The starting design is a nanobody (VHH) of 113 residues, set against a nucleoplasmin-like domain-containing protein from Trichomonas vaginalis.

Target sequence: MSVFRMSVQGGQTVPIEFKSFMMVTISKGILLRRPDPSKQVIITIKYTPLPNQTQPQTSETSDILATFEPGKDEVKIENMYYDTMNPKIVVPEGVEIKFEGNFVASESFIDEDEEENDESTETPEDEEDDEFQDEESEA

Starting nanobody: QVQLVESGGGLVQPGRSLRLSCAASGYSFGFAYMAWYRQAPGKQRELVASILAFNKTDYADSVKGRFTISRDNGKNTVYLQMNSLKPEDTAVYYCNVGVNTYWGQGTQVTVSS

This is the structural model for those sequences.
Amino acid sequence: MSVFRMSVQGGQTVPIEFKSFMMVTISKGILLRRPDPSKQVIITIKYTPLPNQTQPQTSETSDILATFEPGKDEVKIENMYYDTMNPKIVVPEGVEIKFEGNFVASESFIDEDEEENDESTETPEDEEDDEFQDEESEA
Amino acid sequence: QVQLVESGGGLVQPGRSLRLSCAASGYSFGFAYMAWYRQAPGKQRELVASILAFNKTDYADSVKGRFTISRDNGKNTVYLQMNSLKPEDTAVYYCNVGVNTYWGQGTQVTVSS
């Protein structure tokens, strides 16, 4: 399991870079700078929802990713995005923010079952913090 | 540039099987969402089957129990095993990767006696 970290300065719409991973969970937002200490800061995310049988075609939409009330610069987030959703974080002017979470490797997609190493879904590491980064960009 | 190459279509008798393949190239990471759609003459394109990271699958009711979607992440390839084919399965089948983003050219499946 690899640590996700992303720092964004304001006035940008920044795509999440998945590298070789297929999914990211975002678990925490930490507001580093706000333009007005008396006002809330709202961070939004744009993404394309996955199709399903009820909606076999979808288009890009926006949701609130995090809301920081005055005096509260750290929030818990419980959001998950796949690479095919093309998620992009929208950060207002004057805001500086850091996000934390985890990239998740896919489970086995190969039909063959002859794998004795348990390197995938049962990652034995209890890596808290991010010192065990699973390759942030390889391409 | 992502390119999708579909194969495996053809003309078969009812009750037979076909296996479709769609290989994706030109991309440096895996695709969490891959799907097969189909479009019969005079009808709208419909979602036949989809597969998500961690092998979660979804199927149209008309194909449940007969079709199986699978993927090989090492080859960035998605498959559709179509068993017990019926004339109403006749359509052009399209591979879709990256939600509304990349489409194959389609492969014809014709089921007739």

Every structure and binding outcome here is a computed prediction, with no affinity measurement behind it. Residues are numbered sequentially along each chain, not by an antibody scheme.

The nanobody uses all three CDRs and part of its framework. In CDR1, F29 lies against the target's K19 and S20, F31 against T84, and Y33 against L50, P51 and T84. Binder A32 contacts target M22 and Y82, and its backbone hydrogen-bonds to D83. In CDR2, L52, A53 and F54 cover a largely nonpolar surface that includes the target's M22, M23, L50, Y82, V104 and F109, while D58 hydrogen-bonds to target Q53. V99 of CDR3 meets target T48, L50, P51 and T84, and framework residues Y37 and L47 engage the target loop around P56.

Changes are always to the binder. Each variant is built from and compared with the reference, the best design so far, which is initially the starting design.

## Variant 1: positions 29, 33 and 100

For the F29→L + Y33→N + N100→K variant, the interface with the target is predicted to bind far worse. No reliable pose emerges. The changes remove aromatic rings from the target's K19 and S20 and from its L50, P51 and T84, along with the amide that hydrogen-bonds to the backbone of target T58. Their individual effects cannot be separated.

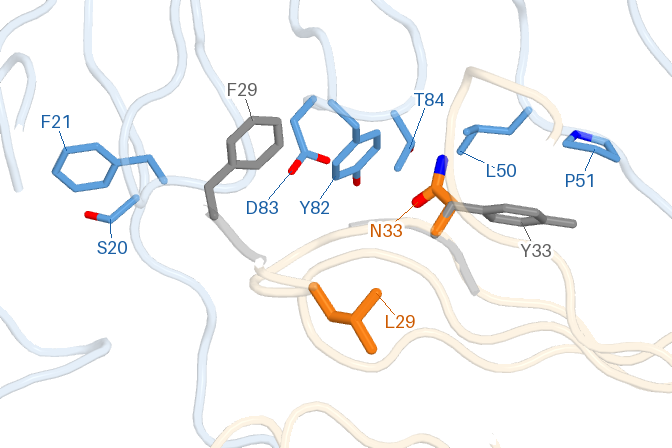
Y33→N and F29→L laid onto the earlier pose, with old side chains gray, new ones orange and target residues, including S20, L50, P51 and T84, blue. Dashes in these pictures mark polar contacts in a single prediction; some don't hold up in repeat predictions, and the text doesn't count them.

## Variant 2: positions 33, 98 and 99

In the model, the Y33→N + G98→V + V99→I variant looks like a much worse binder than the reference. Its placement is uncertain. Asparagine is a small, polar substitute for a ring lying on target L50 and P51, and both CDR3 changes add bulk near target T84. Lost packing and crowding are both plausible causes.

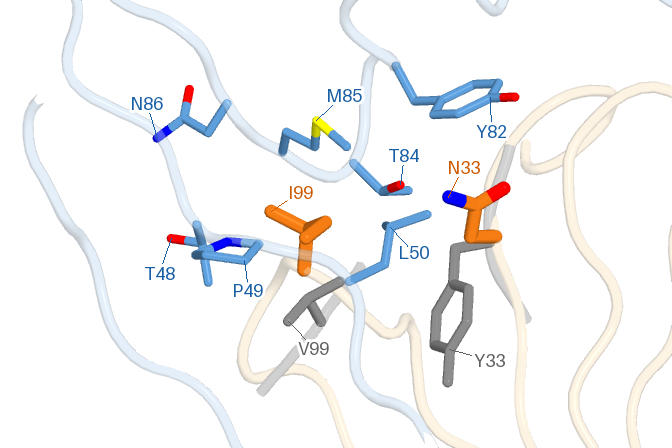
V99→I and Y33→N laid onto the earlier pose, with target T48, L50 and T84.

## Variant 3: positions 31 and 52

With F31→L + L52→F, the predicted association with the target deteriorates sharply. The complex has no dependable arrangement. Both positions stay hydrophobic, but the side chain on target T84 shrinks and the one against target L50 and Y82 grows. Shape probably matters at one or both sites.

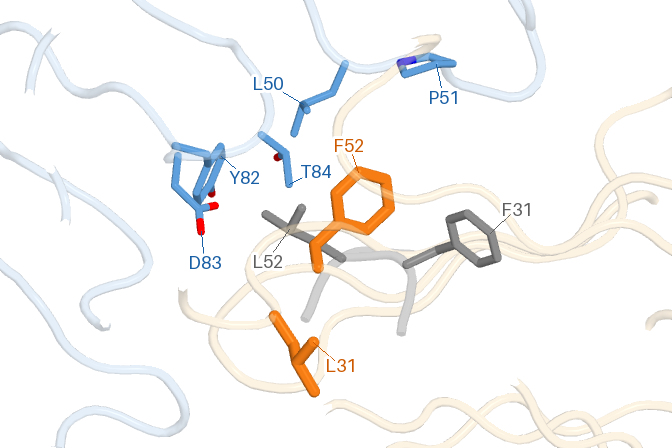
L52→F and F31→L with target L50, Y82 and T84.

## Variant 4: position 32

In simulations of the complex, the A32→P variant is predicted to bind far less favorably than the reference. It finds no convincing pose. The alanine rests on target M22 and Y82 and makes a backbone hydrogen bond to D83. Proline has no amide hydrogen to donate and restricts the main chain, so it probably disrupts this close approach.

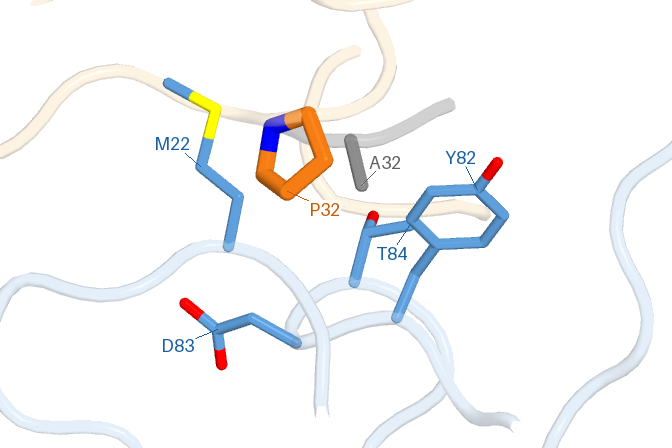
A32→P with target M22, Y82 and D83.

## Variant 5: positions 52 and 58

L52→N + D58→N produces much looser predicted binding than the reference. The binder cannot be placed with confidence. A polar amide replaces the leucine against target L50 and Y82, and the aspartate that hydrogen-bonds to target Q53 loses its charge. Either change could be responsible.

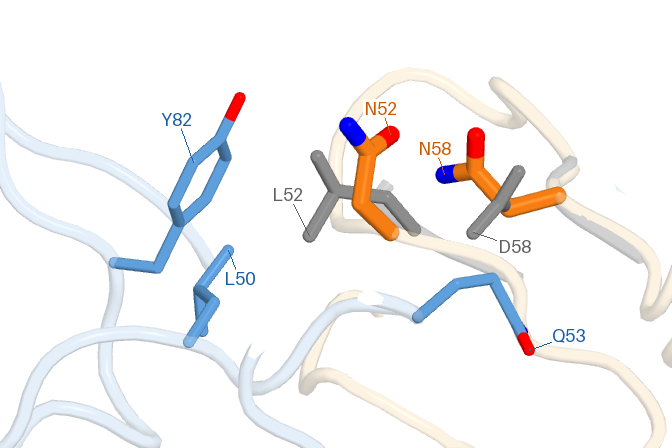
L52→N and D58→N laid onto the earlier pose, with target L50, Q53 and Y82.

## Variant 6: positions 54 and 98

For the F54→Y + G98→P variant, the interface is predicted to bind better. The pose shifts, and the ring at CDR2 position 54 moves from target M23 and V104 to I110. In CDR3, where glycine only grazed target T84, proline packs against P51 and T84.

Binder V99 gives up target T48, L50 and P51, V97 reaches T84, and Y33 gains a hydrogen bond to the backbone of P51. Proline may help by supplying nonpolar surface and stiffening the loop, though its effect is not isolated. Both changes enter the reference.

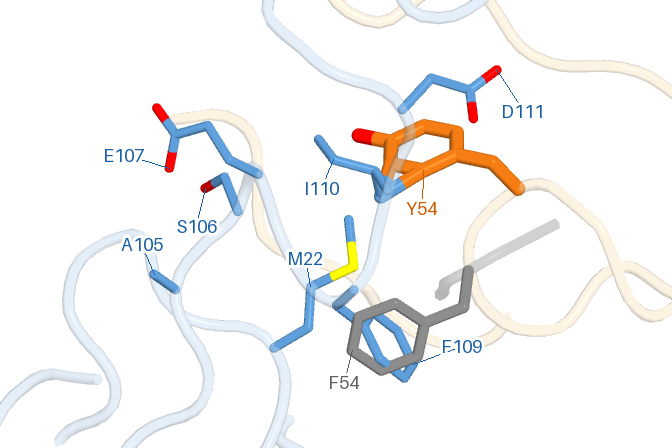
F54→Y with target M22, F109 and I110.

## Variant 7: position 33

The Y33→T variant is modelled as a far worse binder than the new reference. No settled pose is found. Threonine keeps a hydroxyl, but is probably too short both to cover target L50 and P51 and to reproduce the tyrosine's hydrogen bond to the P51 backbone.

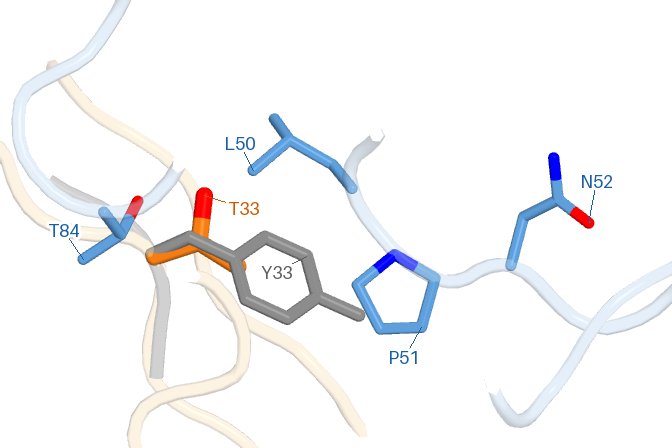
Y33→T laid onto the earlier pose, with target L50, P51 and T84.

## Variant 8: position 58

With D58→N alone, the computed association weakens greatly. The pose becomes unreliable. In this reference the aspartate only brushes target Q53, so the contacts do not explain the loss. The result does caution against blaming variant 5 solely on L52→N.

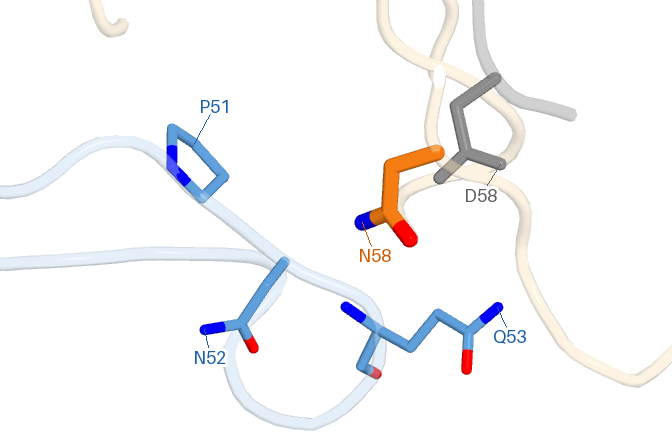
D58→N with target P51, N52 and Q53.

## Variant 9: positions 31 and 52

In simulations, the F31→W + L52→P variant is computed to bind much less favorably than the reference. It has no trustworthy placement. Tryptophan enlarges a residue that lies on target T84 and hydrogen-bonds through its backbone to D83. Proline replaces the leucine on target L50 and Y82 and may distort CDR2.

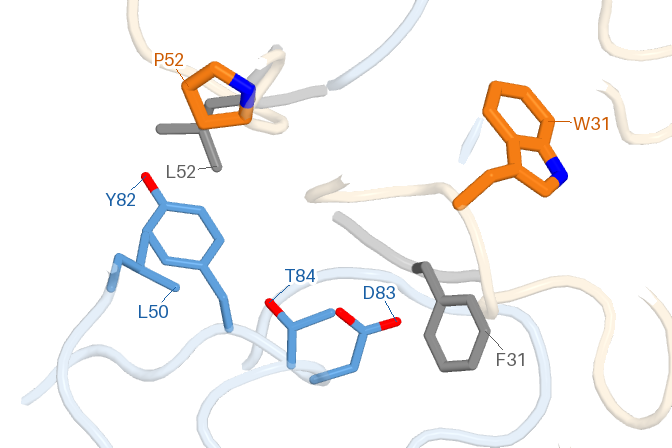
F31→W and L52→P laid onto the earlier pose, with target L50, Y82, D83 and T84.

## Variant 10: positions 33, 58 and 99

Compared with the reference, Y33→H + D58→S + V99→G is expected to give far looser binding. No clear pose results. Histidine offers target L50 and P51 a smaller, more polar ring, and serine removes the charge near Q53. Glycine strips away a side chain that now contacts target T84, M85 and N86. Any of these could contribute.

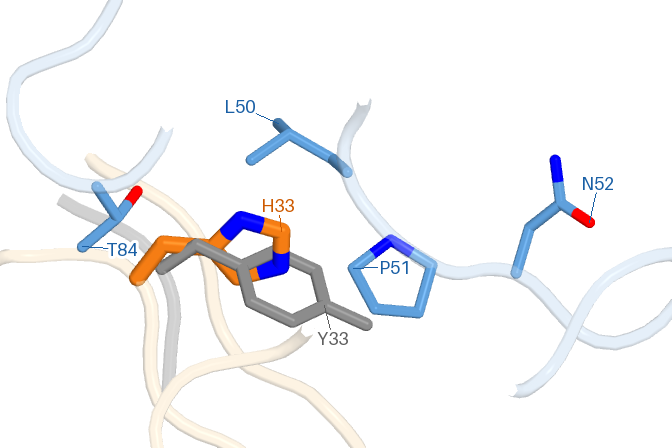
Y33→H laid onto the earlier pose, with target L50, P51 and T84.

## Variant 11: position 31

For the F31→N variant, the modelled interface binds far worse. The binder's position is left uncertain. Asparagine could in principle keep the backbone hydrogen bond to target D83, which points to the phenyl ring as the important loss. The ring may matter for its contact with target T84 or for shaping CDR1.

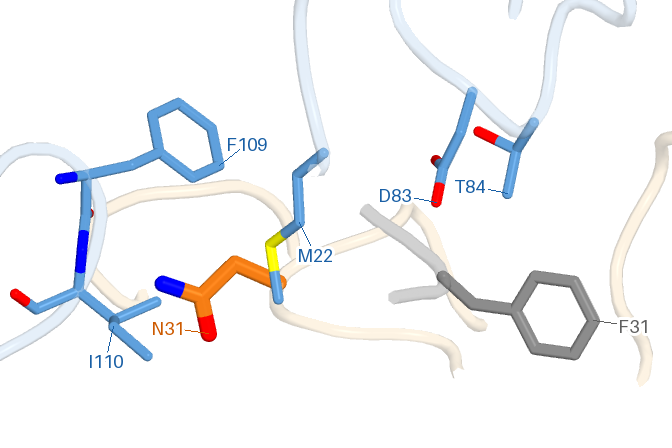
F31→N laid onto the earlier pose, with target M22, D83 and T84.

## Variant 12: positions 30 and 56

By prediction, the G30→T + K56→R variant looks like a much poorer binder than the reference. It lacks a credible pose. Binder G30 skims target S20, F21, M22 and D83, whereas K56 has no persistent partner. A branched side chain crowding the glycine's site is the likelier cause, although neither change is tested alone.

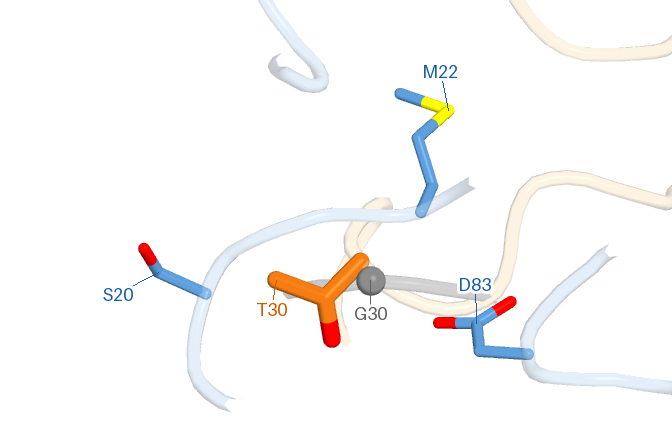
G30→T with target S20, M22 and D83.

## Variant 13: positions 31, 32 and 54

With F31→R + A32→F + Y54→V, the association seems to deteriorate severely in the model. No firm pose remains. The changes put a charge by target T84, force a large ring into the alanine's place against M22 and Y82, and remove the ring on I110. Each could disturb the fit.

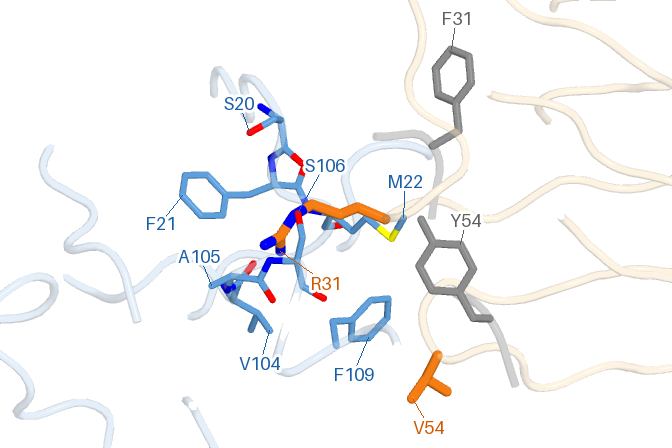
F31→R and Y54→V laid onto the earlier pose, with target S20, M22, V104 and F109.

## Variant 14: position 29

In simulations, the F29→G variant is predicted to bind more favorably than the reference. The phenylalanine was by now scarcely touching target S20, and glycine lies lightly along F18, S20, F21 and D83. The pose shifts: binder G30 gains a backbone hydrogen bond to target D83, while A53 leaves target F109. Removing an underused ring and freeing the main chain probably lets CDR1 settle against the target. The change is carried forward.

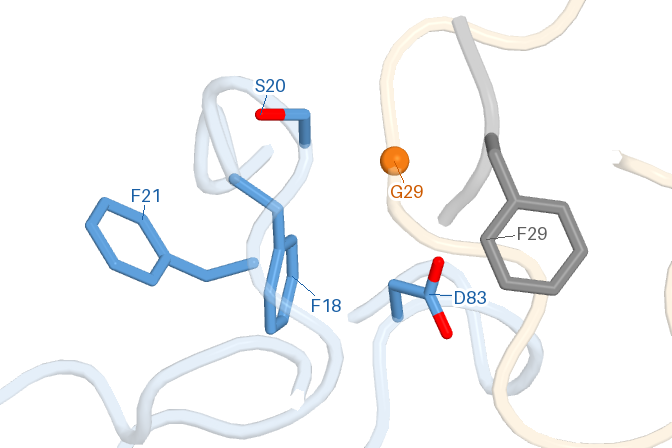
F29→G, with the old binder laid onto the new pose, beside target F18, S20, F21 and D83.

## Variant 15: position 33

Y33→S produces far looser computed binding than the updated reference. The pose is no longer dependable. Here the tyrosine contacts target L50, P51 and T84, hydrogen-bonds to the P51 backbone and uses its own backbone to bond to T84. As with threonine, a hydroxyl without the long aromatic side chain appears insufficient.

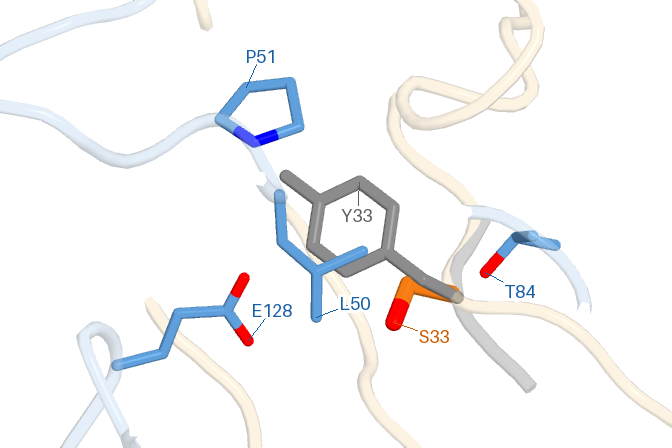
Y33→S laid onto the earlier pose, with target L50, P51 and T84.

## Variant 16: positions 29 and 98

For the G29→Y + P98→G variant, the interface is predicted to bind worse. Tyrosine rests on target S20, while glycine surrenders the proline's packing on T48, L50, P51 and T84, retaining only a slight touch on T84.

As the pose shifts, binder V99 returns to target T48 and L50, and F31 regains T84. However, binder G30 and F31 lose their backbone hydrogen bonds to D83, and Y33 loses its bond to the P51 backbone. This partly reverses the rearrangements of variants 6 and 14, suggesting that the recovered packing cannot offset the losses.

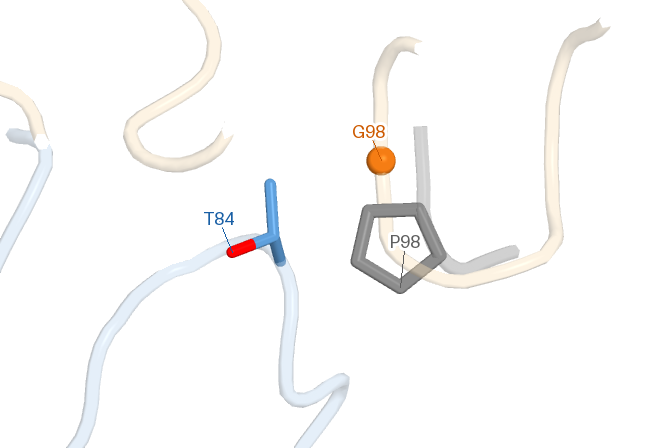
P98→G, with the old binder laid onto the new pose, beside target T84.

## Variant 17: positions 28, 53 and 56

The S28→W + A53→T + K56→R variant is predicted to be a better binder than the reference. The pose shifts again. Position 28 in CDR1 trades a main-chain hydrogen bond with target S20 for tryptophan packing on T84. In CDR2, threonine packs against target M22, which alanine only grazed, and position 56 leaves target E128 for a faint contact with Y82. The added packing is a plausible source of the gain, but no single change can be credited. All three are kept.

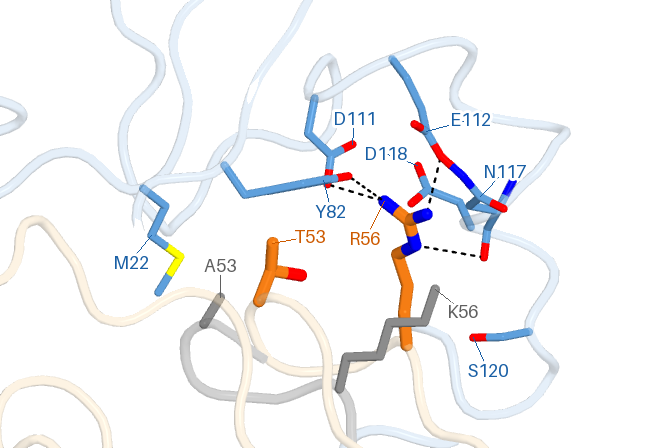
K56→R and A53→T with target M22, Y82, D111 and E112.

## The resulting design

The best design overall is variant 17, which differs from the start by S28→W + F29→G + A53→T + F54→Y + K56→R + G98→P. It is predicted to bind far better than the starting nanobody, and its interface is modelled with confidence.

Final nanobody: QVQLVESGGGLVQPGRSLRLSCAASGYWGGFAYMAWYRQAPGKQRELVASILTYNRTDYADSVKGRFTISRDNGKNTVYLQMNSLKPEDTAVYYCNVPVNTYWGQGTQVTVSS

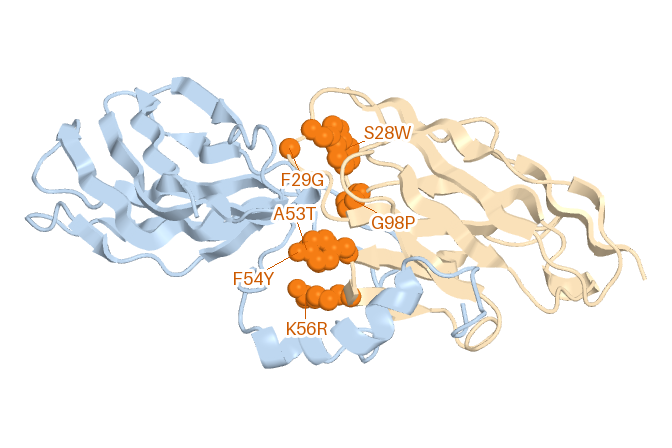
The whole final complex, with the target pale blue, the binder pale orange and side chains that differ from the start as orange spheres.

## What this target wants from a binder

The predictions favor a CDR1 main chain lying close to target D83, which hydrogen-bonds to the backbones of binder G30, F31 and A32. They favor glycine at 29, and keeping glycine at 30, phenylalanine at 31 and alanine at 32. Proline at 32 and asparagine at 31 are each enough to undo the modelled complex.

The clearest side-chain preference is tyrosine at binder position 33, which spans target L50, P51 and T84 and hydrogen-bonds to the P51 backbone. Every variant replacing it with something smaller fares far worse.

Around this core, the predictions favor fitted, largely nonpolar contacts: binder L52 on target L50 and Y82, P98 on T48, L50 and P51, V99 on M85 and N86, T53 on M22, and W28 on T84. These preferences are less certain, since each position changes only in combination. Framework Y37 and L47 continue to engage the target loop around P56, but are untested.

The predictions argue against added bulk at 30 and 32, though only from combined changes, and against polar or proline substitutes for L52 on the same evidence. They also favor keeping binder D58, whose replacement by asparagine is costly despite its slight contact with the target.